Engineer: A tryptophan in a helix stands out at this site on the DUF1857-domain-containing protein from Rhodotorula, our target. The binder is a nanobody, numbered sequentially rather than by an antibody scheme.

Target: MPAFAATRPVNPPGSSPSLTADQLWAGLGIKARNPQQFVPAITACRVVEETEDKVTRIVRFNDGPEIKEEVHFFPPTIAYFEMSPPSPAPPIRITNLVSYGPPPSHDLLLTFSFAPKLPHLADDEARKLSPEELNDKVGEGVEKAIEVIRDMAREGKL

Starting nanobody: QVQLVESGGGLVQAGGSLRLSCAASGYTFSGYAMGWFRQAPGKEREGVAAMDNVPRVTLYADSVKGRFTISRDKGKNTVYLQMDSLKPEDTATYYCAAGRILGLGTEYDHWGQGTQVTVSS

The two are predicted to dock like this:
Amino acid sequence: MPAFAATRPVNPPGSSPSLTADQLWAGLGIKARNPQQFVPAITACRVVEETEDKVTRIVRFNDGPEIKEEVHFFPPTIAYFEMSPPSPAPPIRITNLVSYGPPPSHDLLLTFSFAPKLPHLADDEARKLSPEELNDKVGEGVEKAIEVIRDMAREGKL
Amino acid sequence: QVQLVESGGGLVQAGGSLRLSCAASGYTFSGYAMGWFRQAPGKEREGVAAMDNVPRVTLYADSVKGRFTISRDKGKNTVYLQMDSLKPEDTATYYCAAGRILGLGTEYDHWGQGTQVTVSS
């Protein structure tokens, strides 16, 4: 199963309010500490360690086991997660990446990437999906995160 | 536990500057976001500026962006709000706040007593 990444525009036509890069980054910081609003399958999260530019958290997906994640921040654009599922599953590395499209608009973009595989998707199931279907599946997560952050901005929280 | 004490408020003419300070004590757990809020008579309290260290981030209300700067001296456990190009509309009681969730919303866990800023025209 290959690694995969999906990108979505942060401020597509018709979106309101428009998000700034600072608001988006702040929202990703909130997601790192309190992911439940962003990822419905996460039913519990607690931060167990914090150091310069790193947060270690324990999360639970649905009724599953607790999973340790280290989140490394590279402000103002990159949050890097190392997810350590129970043995013998290998670690999964996830990036939340803020970037910009080409001139003249320099549209604000958000990308999630996963390596070596998507979590919670079996290899035989993943092999049945086209690149377009994988993009739709992963991109829904990107869009959800953006809309949670936009709701925060709309409520005056960002 | 956590106690916040603001200082530095006063009377200033429009176009002037003030620097507010917020001394924090009883700070027993890292990961607190810090915010500055203000409330004018008859108005709701509103977020002005907020910051967190992990991740490093700052937020500003649109009305103060470019004029106000939030900063922190972690060695002195003090948060500052530098206010430049002050306007009569900035007249309010200013509050320092600390909480676990970064934002300009009022859901912070700890609040100071406030310091008055009055900007004359």

How do they meet?

Analyst: Nothing here is measured in a lab: the structures are predicted, and each effect is judged by the model's score for the interface. In the binder's CDR2 loop, Pro55 rests against that tryptophan, Trp25, and the target's Gly29 and Phe73. Binder Val54 lies beside the target's acidic Glu50 and Asp53, while CDR3 reaches the target's C-terminal tail.

Engineer: What does V54N+I101H do?

Analyst: Predicted affinity decreases sharply. Binder Val54 had contacted the target's Glu50, Asp53, Lys54 and Phe73, while Ile101 grazed target Asn34. Both substitutions add polarity, but the mutant cannot be placed reliably, so its contacts are unknown. The start remains the running best.

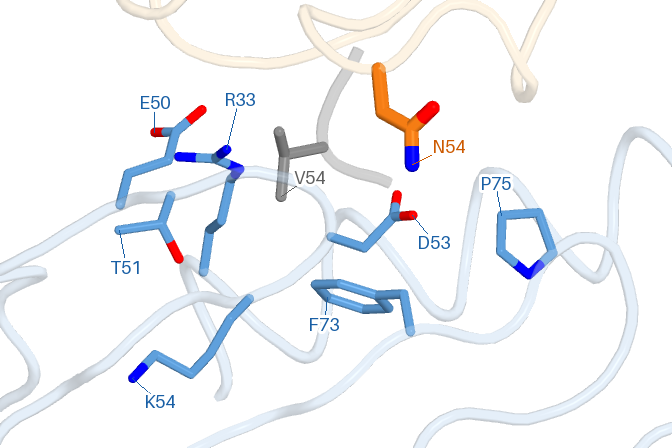
V54N overlaid on the earlier pose, with the old side chain gray, the new one orange, and target residues including Arg33, Glu50 and Phe73 blue. Each close-up shows one of several predicted models, with close polar atoms joined by dashes; the discussion ignores those that don't recur across predictions.

Engineer: And I101F+L104R, both in CDR3?

Analyst: That mutant ranks far lower, with no dependable pose. Binder Leu104 had shared a backbone hydrogen bond with target Lys157. Arginine could keep that bond in principle, but its positive charge may be unwelcome beside a lysine. The bulkier Phe101 could also contribute.

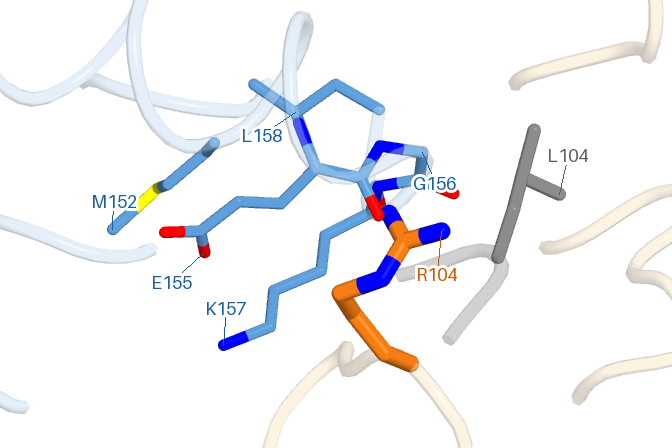
L104R superimposed on the earlier pose, near target Gly156, Lys157 and Leu158.

Engineer: How does S30N+R56L+G103Y fare?

Analyst: It is predicted to bind much more weakly, and its placement is uncertain. Binder Arg56 had made a backbone hydrogen bond to target Trp25, while Ser30 and Gly103 only brushed the target's Glu50 and Lys157, respectively. With all three binding loops altered, no single substitution can be blamed.

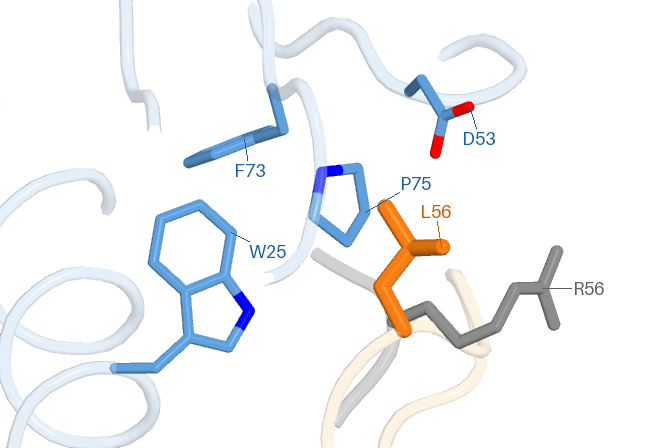
R56L laid onto the earlier pose, with target Trp25, Asp53, Phe73 and Pro75.

Engineer: What about I101L+G105M?

Analyst: The predicted effect is strongly negative, and no convincing complex emerges. Binder Ile101 had lightly touched target Asn34, and Gly105 sat at the edge of the target's Gly156 and Lys157. Glycine permits backbone shapes that other residues resist, so methionine may distort the loop, though the altered branching at 101 could matter too.

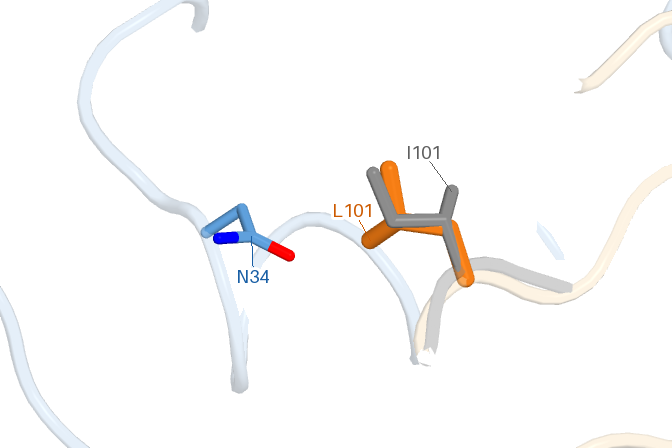
I101L on the earlier pose, beside target Asn34.

Engineer: Where does S30R+G31N+R56Y rank?

Analyst: Far lower than the start. In the binder's CDR1, Ser30 and Gly31 had skimmed target Glu50, with Gly31 also near target Arg33. An arginine might pair with that glutamate, but there is no trustworthy pose to show it, nor to show whether binder Tyr56 keeps the bond to Trp25.

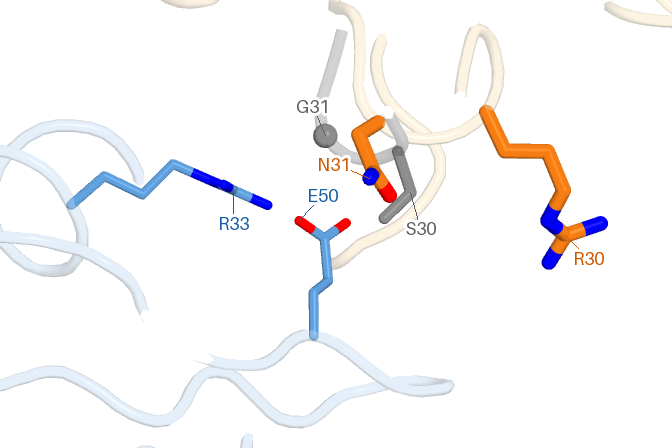
S30R+G31N overlaid on the earlier pose, with target Arg33 and Glu50.

Engineer: What happens with G105K+Y108K?

Analyst: Predicted affinity decreases steeply, leaving the binding position unresolved. Binder Gly105 had been close to target Lys157, where another lysine adds bulk and like charge. Binder Tyr108 had no consistent target contact, so any effect there might come through the shape of CDR3.

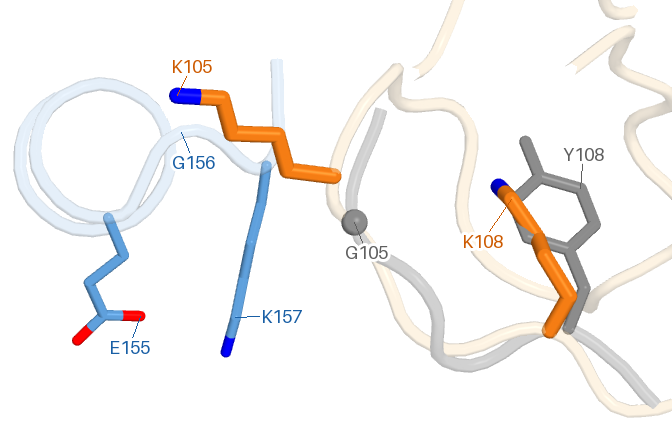
G105K+Y108K with target Glu155, Gly156 and Lys157.

Engineer: And S30K+L104V?

Analyst: It is far inferior by the score and has no reliable pose. Binder Ser30 had only marginal contact with target Glu50, whereas Leu104 bonded to the backbone of target Lys157. Valine branches close to the main chain and might disturb that pairing, but its effect cannot be separated from the lysine's.

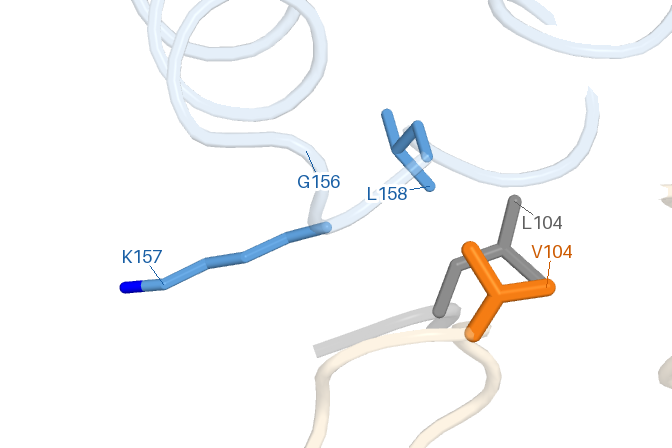
L104V beside target Gly156, Lys157 and Leu158.

Engineer: What comes of L59Y+I101F+G105E?

Analyst: This mutant is predicted to bind far more weakly, and the model cannot settle its position. Binder Leu59 had nestled against the target's Ala26 and Leu158, where tyrosine may be too large. The other substitutions enlarge CDR3 residues near the target's Asn34 and tail, offering other possible causes.

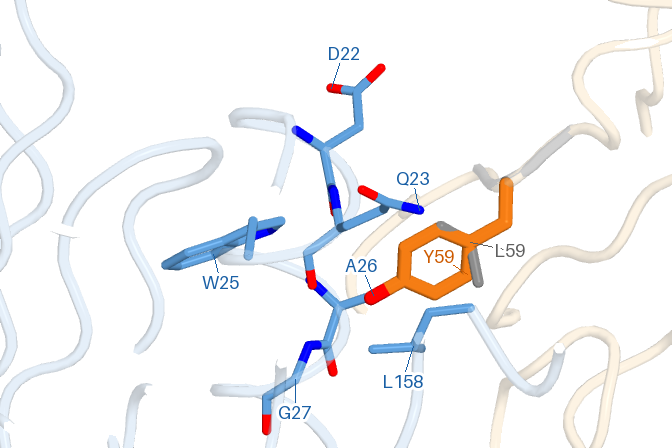
L59Y superimposed on the earlier pose, with target Asp22, Gln23, Ala26 and Leu158.

Engineer: How about V57I+G105H?

Analyst: It ranks much lower, with no credible placement, so the start is still the running best. Binder Val57 had leaned on target Ala26, and isoleucine might crowd that helix. Every mutant replacing binder Gly105 has fallen badly, which suggests glycine suits the approach to the tail, although each carried other substitutions.

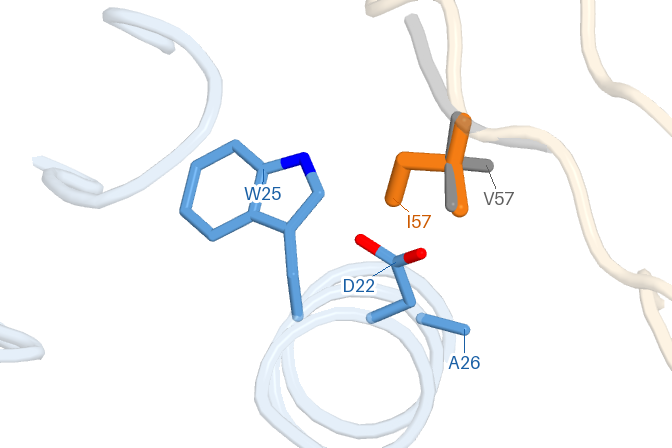
V57I on the earlier pose, near target Asp22, Trp25 and Ala26.

Engineer: What does T58S+R100K do?

Analyst: Predicted affinity increases, and this becomes the running best. Binder position 58 has no persistent target contact as either threonine or serine. Binder Arg100 had none either, and Lys100 merely grazes target Asn34. Both substitutions trim a side chain while keeping its character, but the contacts don't explain the gain.

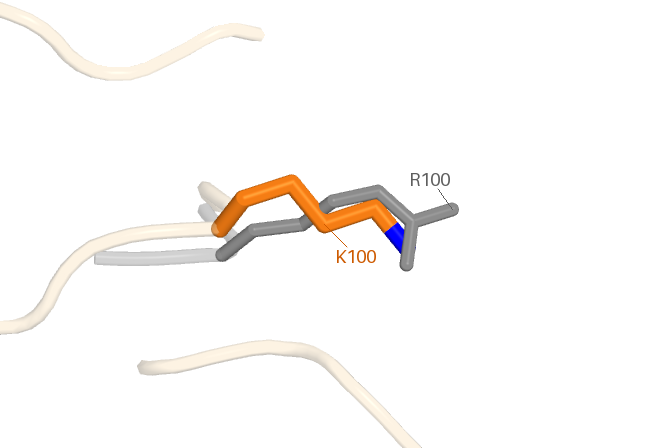
R100K, with no target residue close enough to be drawn.

Engineer: On that background, how does V54R+P55L+L102M fare?

Analyst: It is predicted to bind more tightly, and all three substitutions carry forward. Binder Val54 had lain along the target's Glu50 to Val55 stretch and Phe73, with a backbone hydrogen bond to target Arg33. Arg54 gives up that bond and much of the packing, but forms a salt bridge with Glu50 and still touches Glu52. Those acids plausibly offset the like charge of nearby Arg33.

Binder Leu55 keeps proline's contacts with the target's Trp25, Gly29 and Phe73 and gains a backbone hydrogen bond to Trp25, as binder Arg56 loses its own. Removing the proline ring may let the loop adjust: binder Val57 shifts from target Ala26 to Asp22, and Leu59 picks up the target's Asp22 and Gln23. Binder Met102 meets Ala26 as leucine did. The credit belongs to the combination.

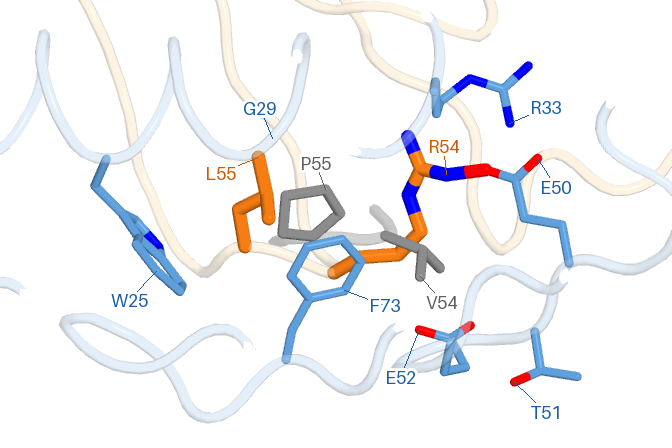
V54R+P55L among target Trp25, Gly29, Arg33, Glu50, Glu52 and Phe73.

Engineer: And L55Q+R56L?

Analyst: The predicted effect is negative and large, with no dependable pose. Binder Leu55 had covered the target's Trp25 and Phe73, an aromatic surface that probably suits polar glutamine poorly. However, binder Arg56, which by now rests on target Pro75, is replaced too.

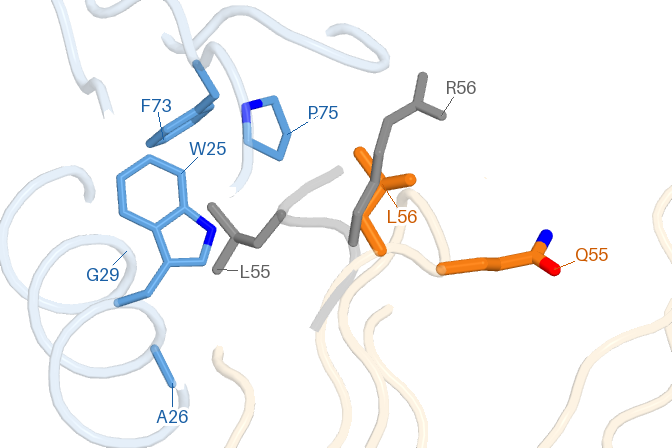
L55Q+R56L laid onto the earlier pose, with target Trp25, Gly29, Phe73 and Pro75.

Engineer: Where does G103L+T106G rank?

Analyst: Higher, making it the running best. Binder Gly103 had brushed target Lys157, and Leu103 brushes both that and target Ile30. Binder position 106 has no lasting contact before or after. Over in CDR2, Arg54 gains packing against the target's Asp53, Val55 and Phe73. Moving a flexible glycine within CDR3 may help the whole binder settle, though that is an inference.

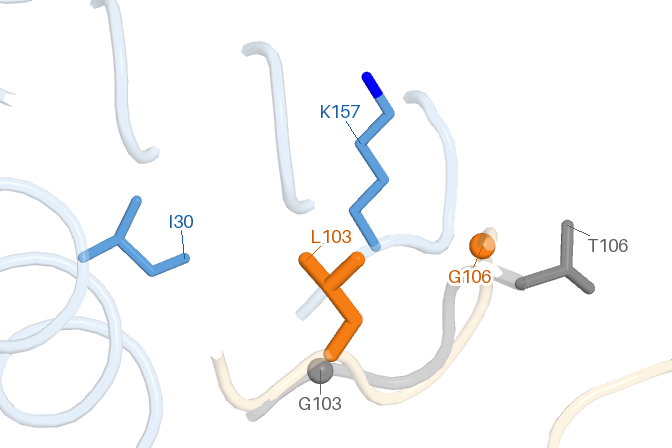
G103L+T106G with target Ile30 and Lys157.

Engineer: What about R54T+V57P+L59N?

Analyst: Predicted affinity decreases greatly, and the new contacts cannot be trusted. Threonine cannot reproduce binder Arg54's salt bridge with target Glu50. Binder Val57 had met the target's Asp22 and Trp25, and binder Leu59 its Asp22, Gln23 and Leu158. Proline restricts the backbone and asparagine offers less hydrophobic surface, so any of the three could hurt.

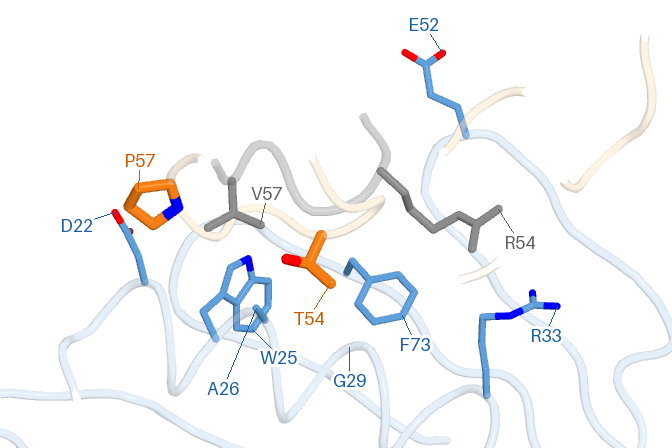
R54T+V57P overlaid on the earlier pose, with target Asp22, Trp25, Arg33, Glu52 and Phe73.

Engineer: How does L59V+I101V compare?

Analyst: It is inferior by the score. Binder Val59 keeps the target's Gln23 and Leu158 but loses Asp22. Binder Ile101 had reached the target's Ile30 and Arg33, and valine retains only Ile30. The backbone bond between binder Gly105 and target Gly156 also disappears. Some packing appears elsewhere, including binder Leu103 on Ile30, but it seems not to make up for the shorter side chains.

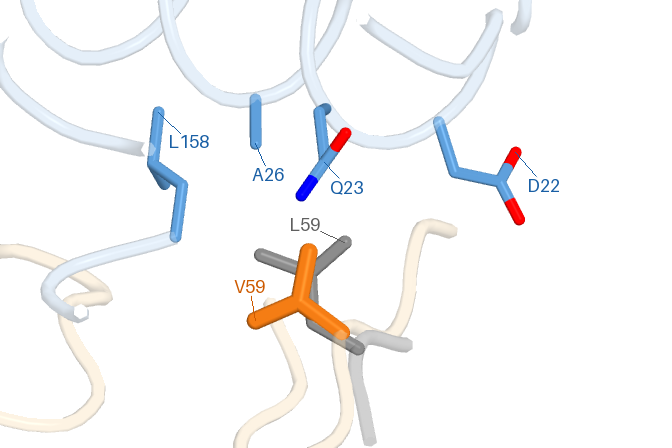
L59V beside target Asp22, Gln23, Ala26 and Leu158.

Engineer: What happens with L55K+K100E?

Analyst: The mutant is predicted to bind much more weakly and cannot be positioned with confidence. In the running best, binder Lys100 now forms a salt bridge with target Glu50, and both lies against target Arg33 and makes a backbone hydrogen bond to it. Glutamate would probably repel Glu50. Meanwhile, binder Lys55 brings a charge to where leucine covered the target's Trp25 and Phe73. Either could account for the drop.

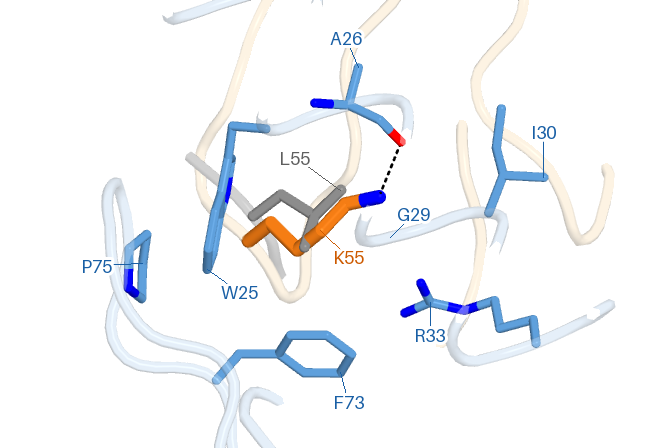
L55K with target Trp25, Gly29, Arg33 and Phe73.

Engineer: And R56G+M102L?

Analyst: The predicted effect is negative. Binder Arg56 had rested on target Pro75, which glycine scarcely reaches, and binder Arg54 loses its packing on the target's Asp53, Val55 and Phe73. Binder position 102 only skims the target's Ala26 and Ile30 with either residue, while Leu59 regains Ala26. A looser CDR2 is a plausible cause, though neither substitution is isolated.

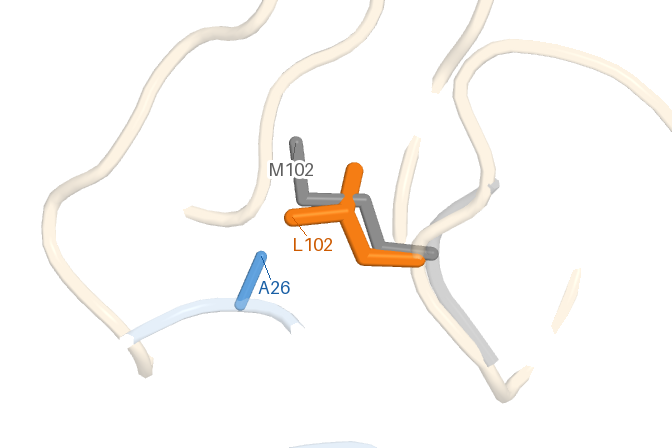
M102L near target Ala26.

Engineer: What does K100R+M102V do?

Analyst: It ranks lower, so the running best stands. Binder Arg100 keeps lysine's contacts with target Arg33 but lacks the salt bridge to Glu50, and binder Ile101 loses its hold on Arg33. The binder's Val102, Val57 and Leu59 all gain packing on target Ala26, apparently without compensating. Positive charge alone may not be enough at 100, although the valine could share the blame.

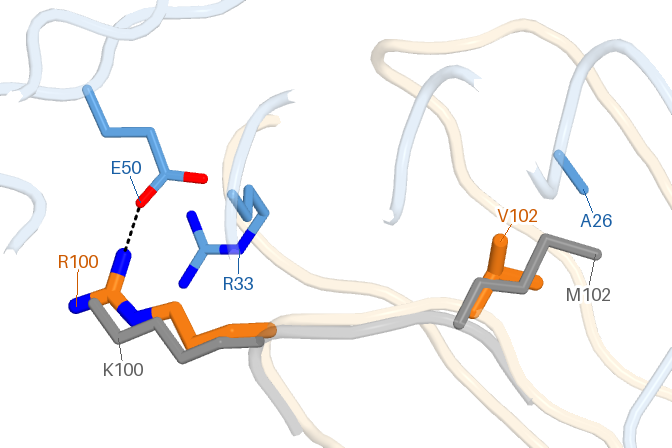
K100R+M102V with target Ala26, Arg33 and Glu50.

Engineer: Which design is best overall?

Analyst: The one carrying V54R+P55L+T58S+R100K+L102M+G103L+T106G. It ranks far higher than the start, and its interface is predicted with confidence.

Its sequence: QVQLVESGGGLVQAGGSLRLSCAASGYTFSGYAMGWFRQAPGKEREGVAAMDNRLRVSLYADSVKGRFTISRDKGKNTVYLQMDSLKPEDTATYYCAAGKIMLLGGEYDHWGQGTQVTVSS

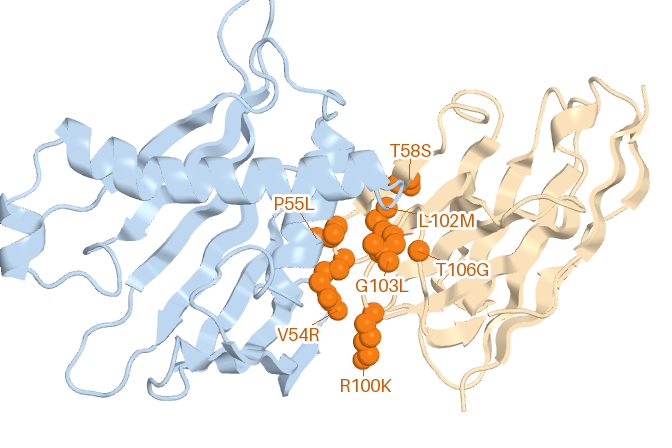
The whole final complex, with the target pale blue, the binder pale orange and side chains that differ from the start as orange spheres.

Engineer: So what does this target want from a binder?

Analyst: The predictions favor hydrophobic cover for its helix and aromatic patch, with positive charges around its Glu50. In CDR2, that means leucine at 55 against the target's Trp25, Gly29 and Phe73, and arginine at 54 reaching Glu50 and the acidic loop beyond. Binder Arg56 rests on target Pro75, while binder Val57 and Leu59 extend the aliphatic surface toward the target's Asp22, Gln23 and Leu158.

In CDR3, they favor lysine at 100, also pairing with Glu50, and isoleucine at 101 spanning the target's Ile30 and Arg33. Binder Leu104 and Gly105 hold the tail through backbone hydrogen bonds with the target's Lys157 and Gly156.

Because the substitutions came in groups, advice on single positions is inferred. With that limit, the predictions argue against polar or charged residues at binder position 55, an acid at 100, shorter side chains at 56, 59 or 101, and replacing Leu104 or Gly105.